Interviewer: The target is the ribonuclease P protein component from Alphaproteobacteria: MIERLKKRADFLQAARGKRAAMPGLVLQMRPHQEKDGDSPFRVGFTVTKKVGNAVVRNRAKRRLRAAAEAMLPRYGLPGRDYVVIGRAGTLSRPFALLLGDLERALAKVHGRAHLSPSDPSIPGSAVSETHPDDDRRKS

The starting binder is a nanobody, numbered sequentially rather than by an antibody scheme: QLQLVESGGGLVQAGGSMRLSCAASGFTGIYAMGWHRQAPGKQRELVAKIGFAWTEYDDSVKGRFTISRDNTKNTVYLQMNSLKVEDTAVYYCAAWVARGYRLSDYWGQGTQVTVSS

Predicted complex (target, then binder):
């Protein structure tokens, strides 16, 4: 289970960390504290009012949550806060490319050219799982 | 029509090299591609898998096999060096394709790789 950021103060602190902007999302990352490297990572989702009304923003958040659930169990680093930010392209970007955006963003904020598993006991199964609670999309 | 077409298998002496190719046609939304292998009497196992920003290798092939991807052609390659008899197996190309918020896997027919001592 991925722990969620809920408090505005935590979102504001993550905004002071490392940042990667991609066509379908922006990712922010900040270590909790350097001495807390064993704590579980946390993830927050936000979409500004500029993207659209509440229905549009909730749909964007749903897509971002699905992408994070596919990637972060295997690749999220302990002791970090991540914020995934929706932008205008979040809804229209094909989901495979949205996953690729998150992968590249994670590598960038981790300071690496490639992702490495933080939990190798999850050998890609999180990428292949469906998320029925988050699988709704108007066609 | 959706197709994964493998090529490059065959017979090779131990210590030799071989390159497998797999071209995906008719797919949209390919997220990742890779190779699994199945030796007689064994379960199919991951060999190598490549996404947009990551690669994964089974420990038994690390340092000897290299996976690469040409995203403009939806083609994945497996360069196999320093081949051992235990690498003998049917090698299957796989593609993981986004359908909605799910990834579905597709598999090729397999190509035989035989490593002789």
């Amino acid at each position: 289970m991925i722990e969620r950021l809920k408090k505005r103060a935590d979102f504001l602190q993550a905004a002071r960390g490392k940042r990667a902007a991609m066509p379908g999302l922006v990712l922010q990352m900040r270590p909790h504290q350097e001495k807390d490297g064993d704590s579980p990572f946390r993830v927050g989702f936000t979409v500004t009012k500029k993207v659209g009304n509440a229905v549009v923003r909730n749909r964007a958040k749903r897509r971002l949550r699905a992408a994070a659930e596919a990637m972060l169990p295997r690749y999220g680093l302990p002791g970090r806060d991540y914020v995934v930010i929706g932008r205008a392209g979040t809804l229209s970007r094909p989901f495979a490319l949205l996953l690729g955006d998150l992968e590249r963003a994670l590598a960038k904020v981790h300071g690496r050219a490639h992702l490495s598993p933080s939990d190798p006991s999850i050998p890609g199964s999180a990428v292949s799982e469906t998320h029925p609670d988050d699988d709704r999309r108007k066609s | 029509q959706l197709q994964l077409v493998e090529s490059g298998g065959g017979l090779v002496q131990a210590g030799g090299s071989m390159r497998l190719s797999c071209a995906a046609s008719g797919f949209t939304g390919i997220y990742a591609m890779g190779w699994h292998r199945q030796a007689p009497g064994k379960q199919r196992e991951l060999v190598a898998k490549i996404g947009f920003a990551w690669t994964e290798y089974d420990d038994s092939v690390k340092g000897r096999f290299t996976i690469s991807r040409d995203n403009t052609k939806n083609t994945v390659y497996l360069q196999m060096n320093s081949l051992k008899v235990e690498d003998t197996a049917v090698y299957y190309c796989a593609a993981w394709v986004a359908r909605g918020y799910r990834l579905s896997d597709y598999w090729g027919q397999g190509t035989q790789v035989t490593v002789s001592s």

Where does it sit?

Designer: Every structure and outcome here is predicted, not measured. The binder lies across target helices. In CDR1, Y31 meets target M71, L99 and E103. CDR2 hydrogen-bonds to that same glutamate, and its E56 pairs with target R74 and Y75. In CDR3, Y101 rests against target R63, A66 and F95.

Interviewer: True or false: the first step, W54I+T55I, costs some binding.

Designer: False; predicted binding improves greatly, and both mutations carry forward. Binder I54 gives up tryptophan's contact with target L115 but still lies against Y75 and E103, hydrogen-bonding to the latter through its backbone. Binder I55 only grazes target L115. A smaller hydrophobe may seat the loop better, though neither mutation is tested alone.

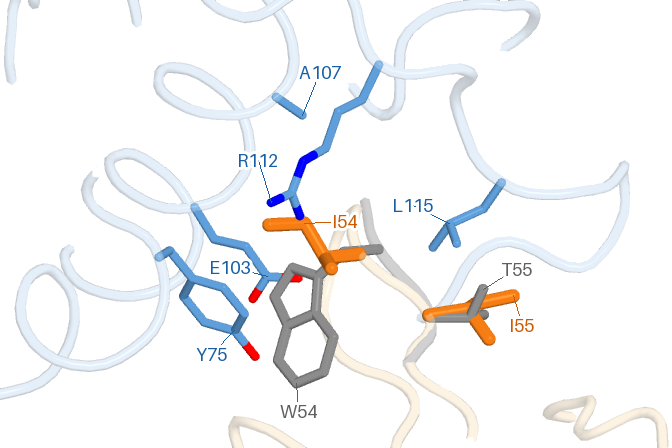
W54I+T55I, with old side chains gray, new ones orange, and target residues including Y75, E103 and L115 blue. Throughout, dashed lines are the polar contacts of just the one model drawn; the text goes by what most predictions agree on, which may be fewer bonds.

Interviewer: Does G29Y+G51A+A98L strengthen or weaken that complex?

Designer: It weakens it, in the model. Binder Y29 and L98 reach more surface around target A96, while A51 makes little contact. However, binder F52 and A53 lose their backbone hydrogen bonds to target E103, which may outweigh the added packing.

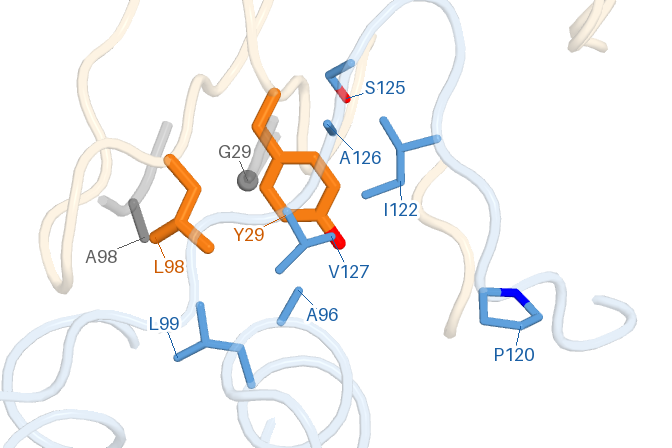
G29Y+A98L near target A96, L99, I122 and V127.

Interviewer: Weaker or stronger: the binder with Y31R+Y101S?

Designer: Predicted weaker. The binder docks differently: residue 31 leaves target L99 for R74 and Y75, and residue 101 abandons target R63, A66 and F95 for R80. Polar replacements probably suit the original nonpolar contacts poorly.

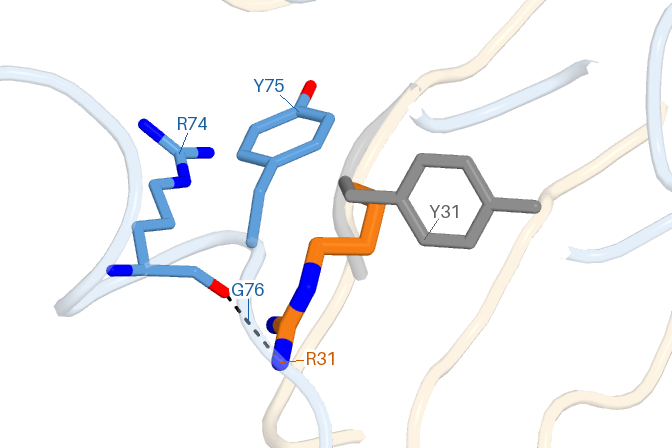
Y31R beside target R74, Y75 and G76.

Interviewer: Does F52T+A98F compromise recognition?

Designer: Yes, severely, by prediction. Binder F52 had covered target L97 and G100, and binder A98 had met target A96. The variant cannot be placed reliably, so there are no new contacts to explain the loss.

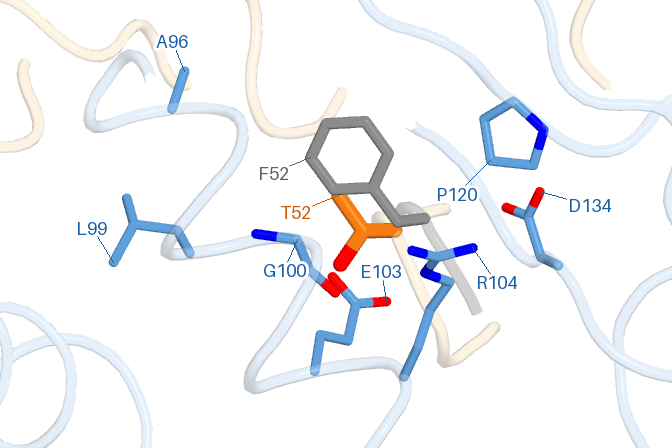
F52T overlaid on the earlier pose, near target G100, E103 and R104.

Interviewer: True or false: A53F+I54F+E56I costs binding.

Designer: True, the computed loss is large, and no dependable binding mode emerges. Isoleucine cannot reproduce binder E56's salt bridge to target R74 or hydrogen bond to Y75, and the new rings might crowd the loop at target E103. Both explanations are inferences.

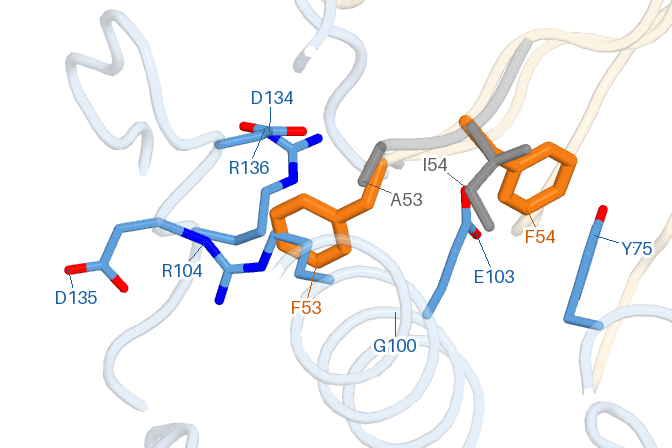
A53F+I54F overlaid on the earlier pose, near target Y75, E103 and R104.

Interviewer: Does A98V+Y101N strengthen or weaken the complex?

Designer: It greatly weakens the modelled complex. The binder relocates, with V98 against target L77 rather than A96, and N101 by target G37, P78 and R80. As with serine, removing the ring at binder position 101 may release CDR3, but valine could contribute too.

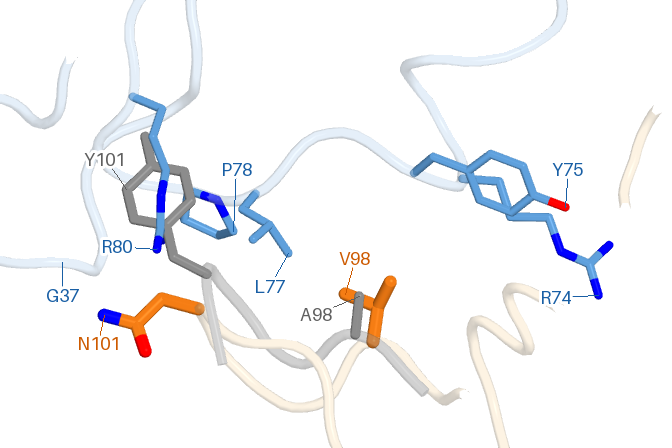
A98V+Y101N with target G37, L77, P78 and R80.

Interviewer: Weaker or stronger with I54W+Y101N?

Designer: Weaker than the best design so far, as predicted. Binder W54 regains target L115, but N101 keeps only target R63, losing A66 and F95. Its new hydrogen bond to that arginine may be poor compensation, although the restored tryptophan clouds the comparison.

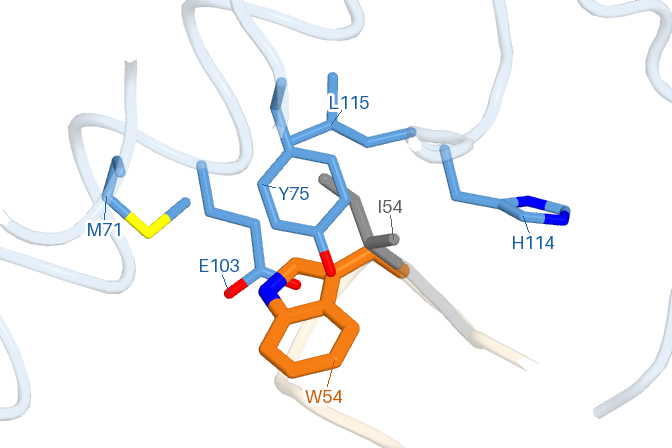
I54W among target Y75, E103 and L115.

Interviewer: Does F52N+S104V compromise recognition?

Designer: No, predicted recognition improves, and both are kept. Binder N52 lets go of target L97 but retains G100 and the backbone bond to E103. As the binder shifts, its Y31 regains a hydrogen bond to target E103 and its L103 meets target L99. Binder V104 has no lasting contact, so any contribution from it is probably indirect.

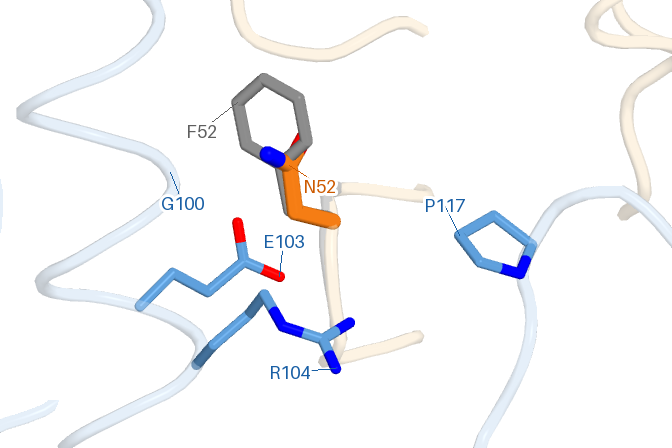
F52N beside target G100, E103 and R104.

Interviewer: True or false: N52T+Y101L+R102K gives up some binding.

Designer: False; it gains predicted binding and becomes the best design so far. Binder T52 adds contact with target R104. Binder L101 covers target R62, R63, A66 and F95, as tyrosine did just before, suggesting that nonpolar bulk suffices without a ring. Binder K102 remains peripheral. The credit cannot be divided, but threonine's acceptance here casts suspicion on A98F in the earlier pairing.

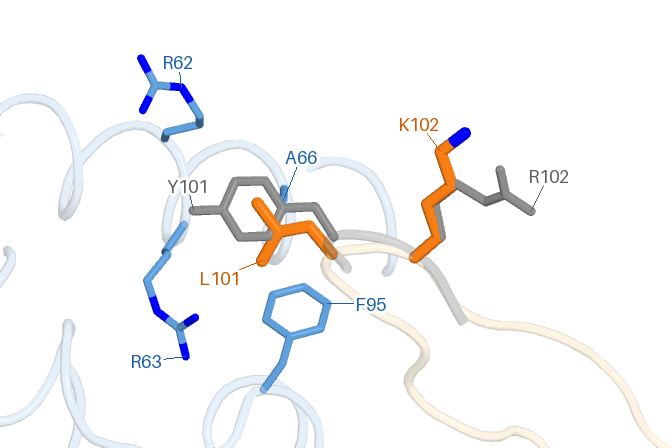
Y101L+R102K with target R62, R63, A66 and F95.

Interviewer: Does G100N+L103M, in the binder's CDR3, strengthen or weaken the complex?

Designer: It weakens it sharply in the prediction, leaving no trustworthy placement. Binder G100 had only brushed target F95, while binder L103 had leaned on target L99. Glycine may permit a necessary turn, or leucine's shape may matter; the contacts cannot decide.

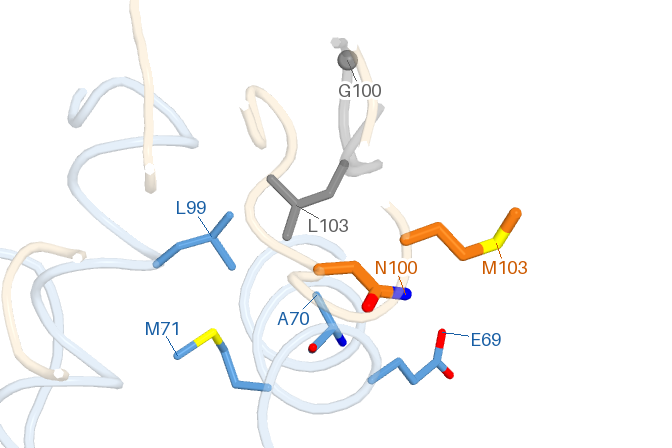
G100N+L103M overlaid on the earlier pose, near target A70, M71 and L99.

Interviewer: Weaker or stronger: the binder with L101N+K102G?

Designer: Computed to be weaker. Binder N101 again hydrogen-bonds to target R63, while surrendering R62, A66 and F95. Binder residue 102 hardly touches the target either way, so lost packing is a plausible cause, though glycine could also loosen the loop.

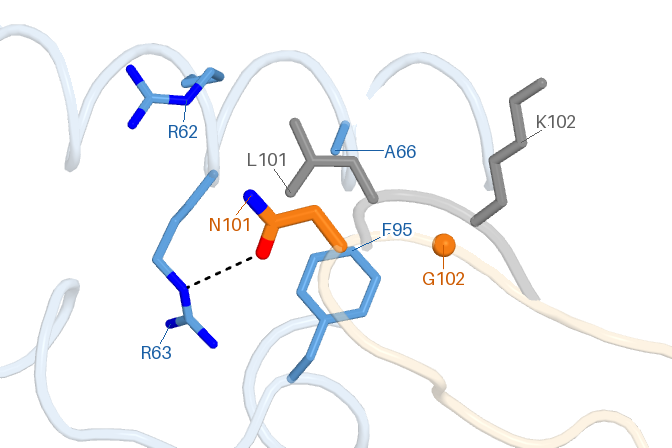
L101N+K102G beside target R62, R63, A66 and F95.

Interviewer: Does Y31F+L101Q compromise recognition?

Designer: Yes, modelled recognition suffers. Binder F31 keeps tyrosine's packing but lacks the hydroxyl that bonded to target E103. Binder Q101 loses target R62 and brings a polar amide toward A66 and F95. Either change could be responsible.

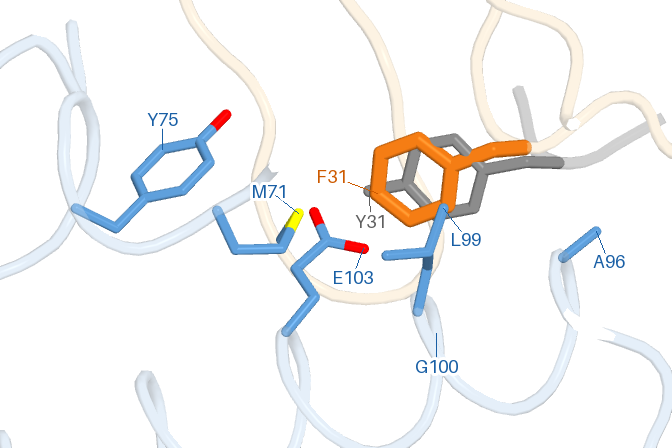
Y31F among target M71, L99, G100 and E103.

Interviewer: True or false: T52Y+I54Y+G100W costs binding.

Designer: True, predicted binding falls steeply. Both new tyrosines keep their backbone bonds to target E103, and the three rings add contacts with target L97, R112 and R63. Yet the binder adopts a different orientation, suggesting that the previous fit cannot accommodate so much bulk.

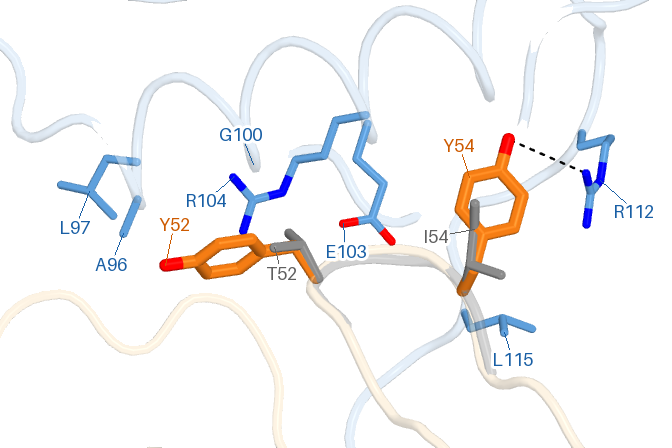
T52Y+I54Y with target L97, E103, R104 and R112.

Interviewer: Does G51K+A53N+Y57L strengthen or weaken the complex?

Designer: It is expected to weaken it greatly. Binder K51 gains a hydrogen bond to target Y75, but N53 loses the backbone bond to target E103 and only skims R104. Binder Y31 also loses packing, while position 57 stays out of contact. Larger residues at binder positions 51 and 53 may disturb the loop's close approach.

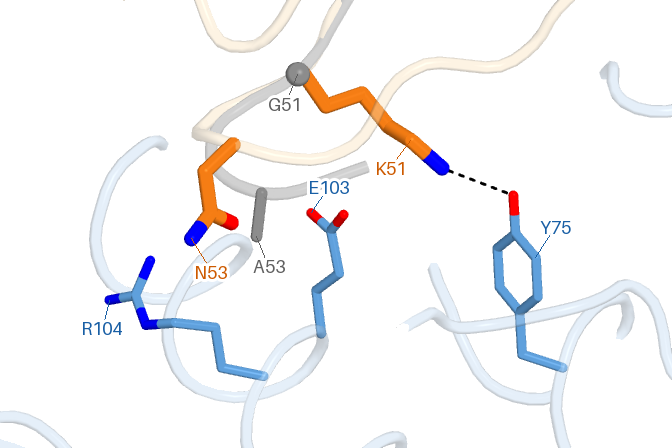
G51K+A53N near target Y75, E103 and R104.

Interviewer: Weaker or stronger with G29D+K102R?

Designer: Neither; predicted binding is about the same, and the pair is not kept. Binder D29 lightly brushes target P94 and A96, and binder R102 grazes target F95, as lysine did. Both positions seem peripheral enough to tolerate these swaps.

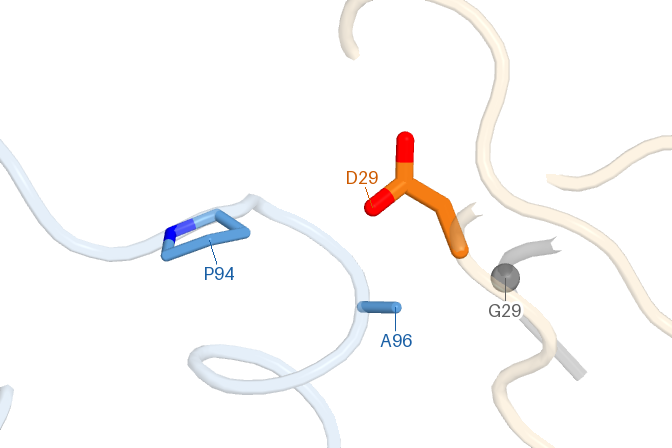
G29D beside target P94 and A96.

Interviewer: Does Y57F+L103A compromise recognition?

Designer: Yes, heavily, in the model. Shortening binder L103 removes its contact with target L99, and the binder settles in another orientation. That suggests a lost hydrophobic support, although binder position 57, out of contact before and after, could matter to the nanobody's own structure.

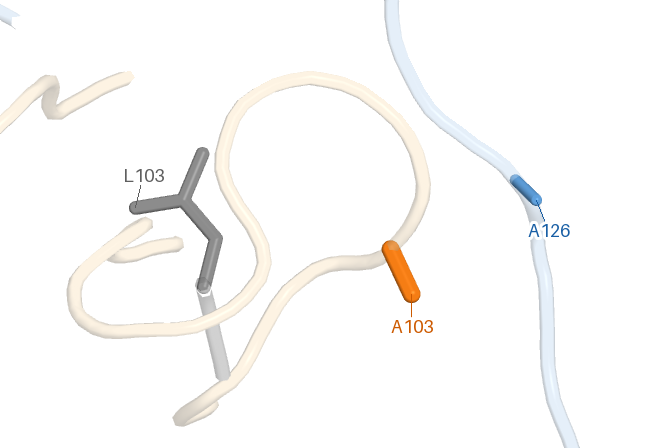
L103A with target A126.

Interviewer: Which design is best overall?

Designer: The one combining F52T+W54I+T55I+Y101L+R102K+S104V. It is predicted to bind far better than the start, with a confidently modelled interface: QLQLVESGGGLVQAGGSMRLSCAASGFTGIYAMGWHRQAPGKQRELVAKIGTAIIEYDDSVKGRFTISRDNTKNTVYLQMNSLKVEDTAVYYCAAWVARGLKLVDYWGQGTQVTVSS

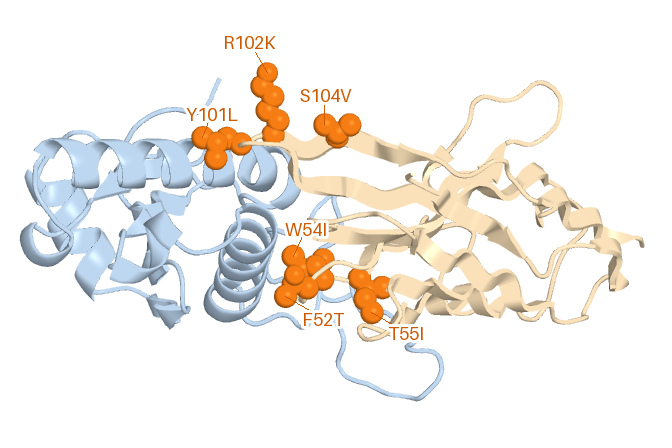
The whole final complex, with the target pale blue, the binder pale orange and side chains that differ from the start as orange spheres.

Interviewer: What does this target want from a binder?

Designer: The predictions favor surrounding target E103 with hydrogen bonds, from the binder's Y31 hydroxyl and the backbone of a compact T52, A53 and I54. Beside these, they favor keeping the binder's acidic E56 against target R74 and Y75. In CDR3 they prefer a small A98 by target F95 and A96, a hydrophobic L101 across target R62, R63, A66 and F95, and L103 against target L99.

They disfavor added bulk at binder positions 51 to 54, 98 and 100, polar replacements at 101, and changing the leucine at 103. Because the mutations come in groups, these preferences are inferences, but extra contacts repeatedly fail to help when the central hydrogen bonds or the binder's orientation are lost.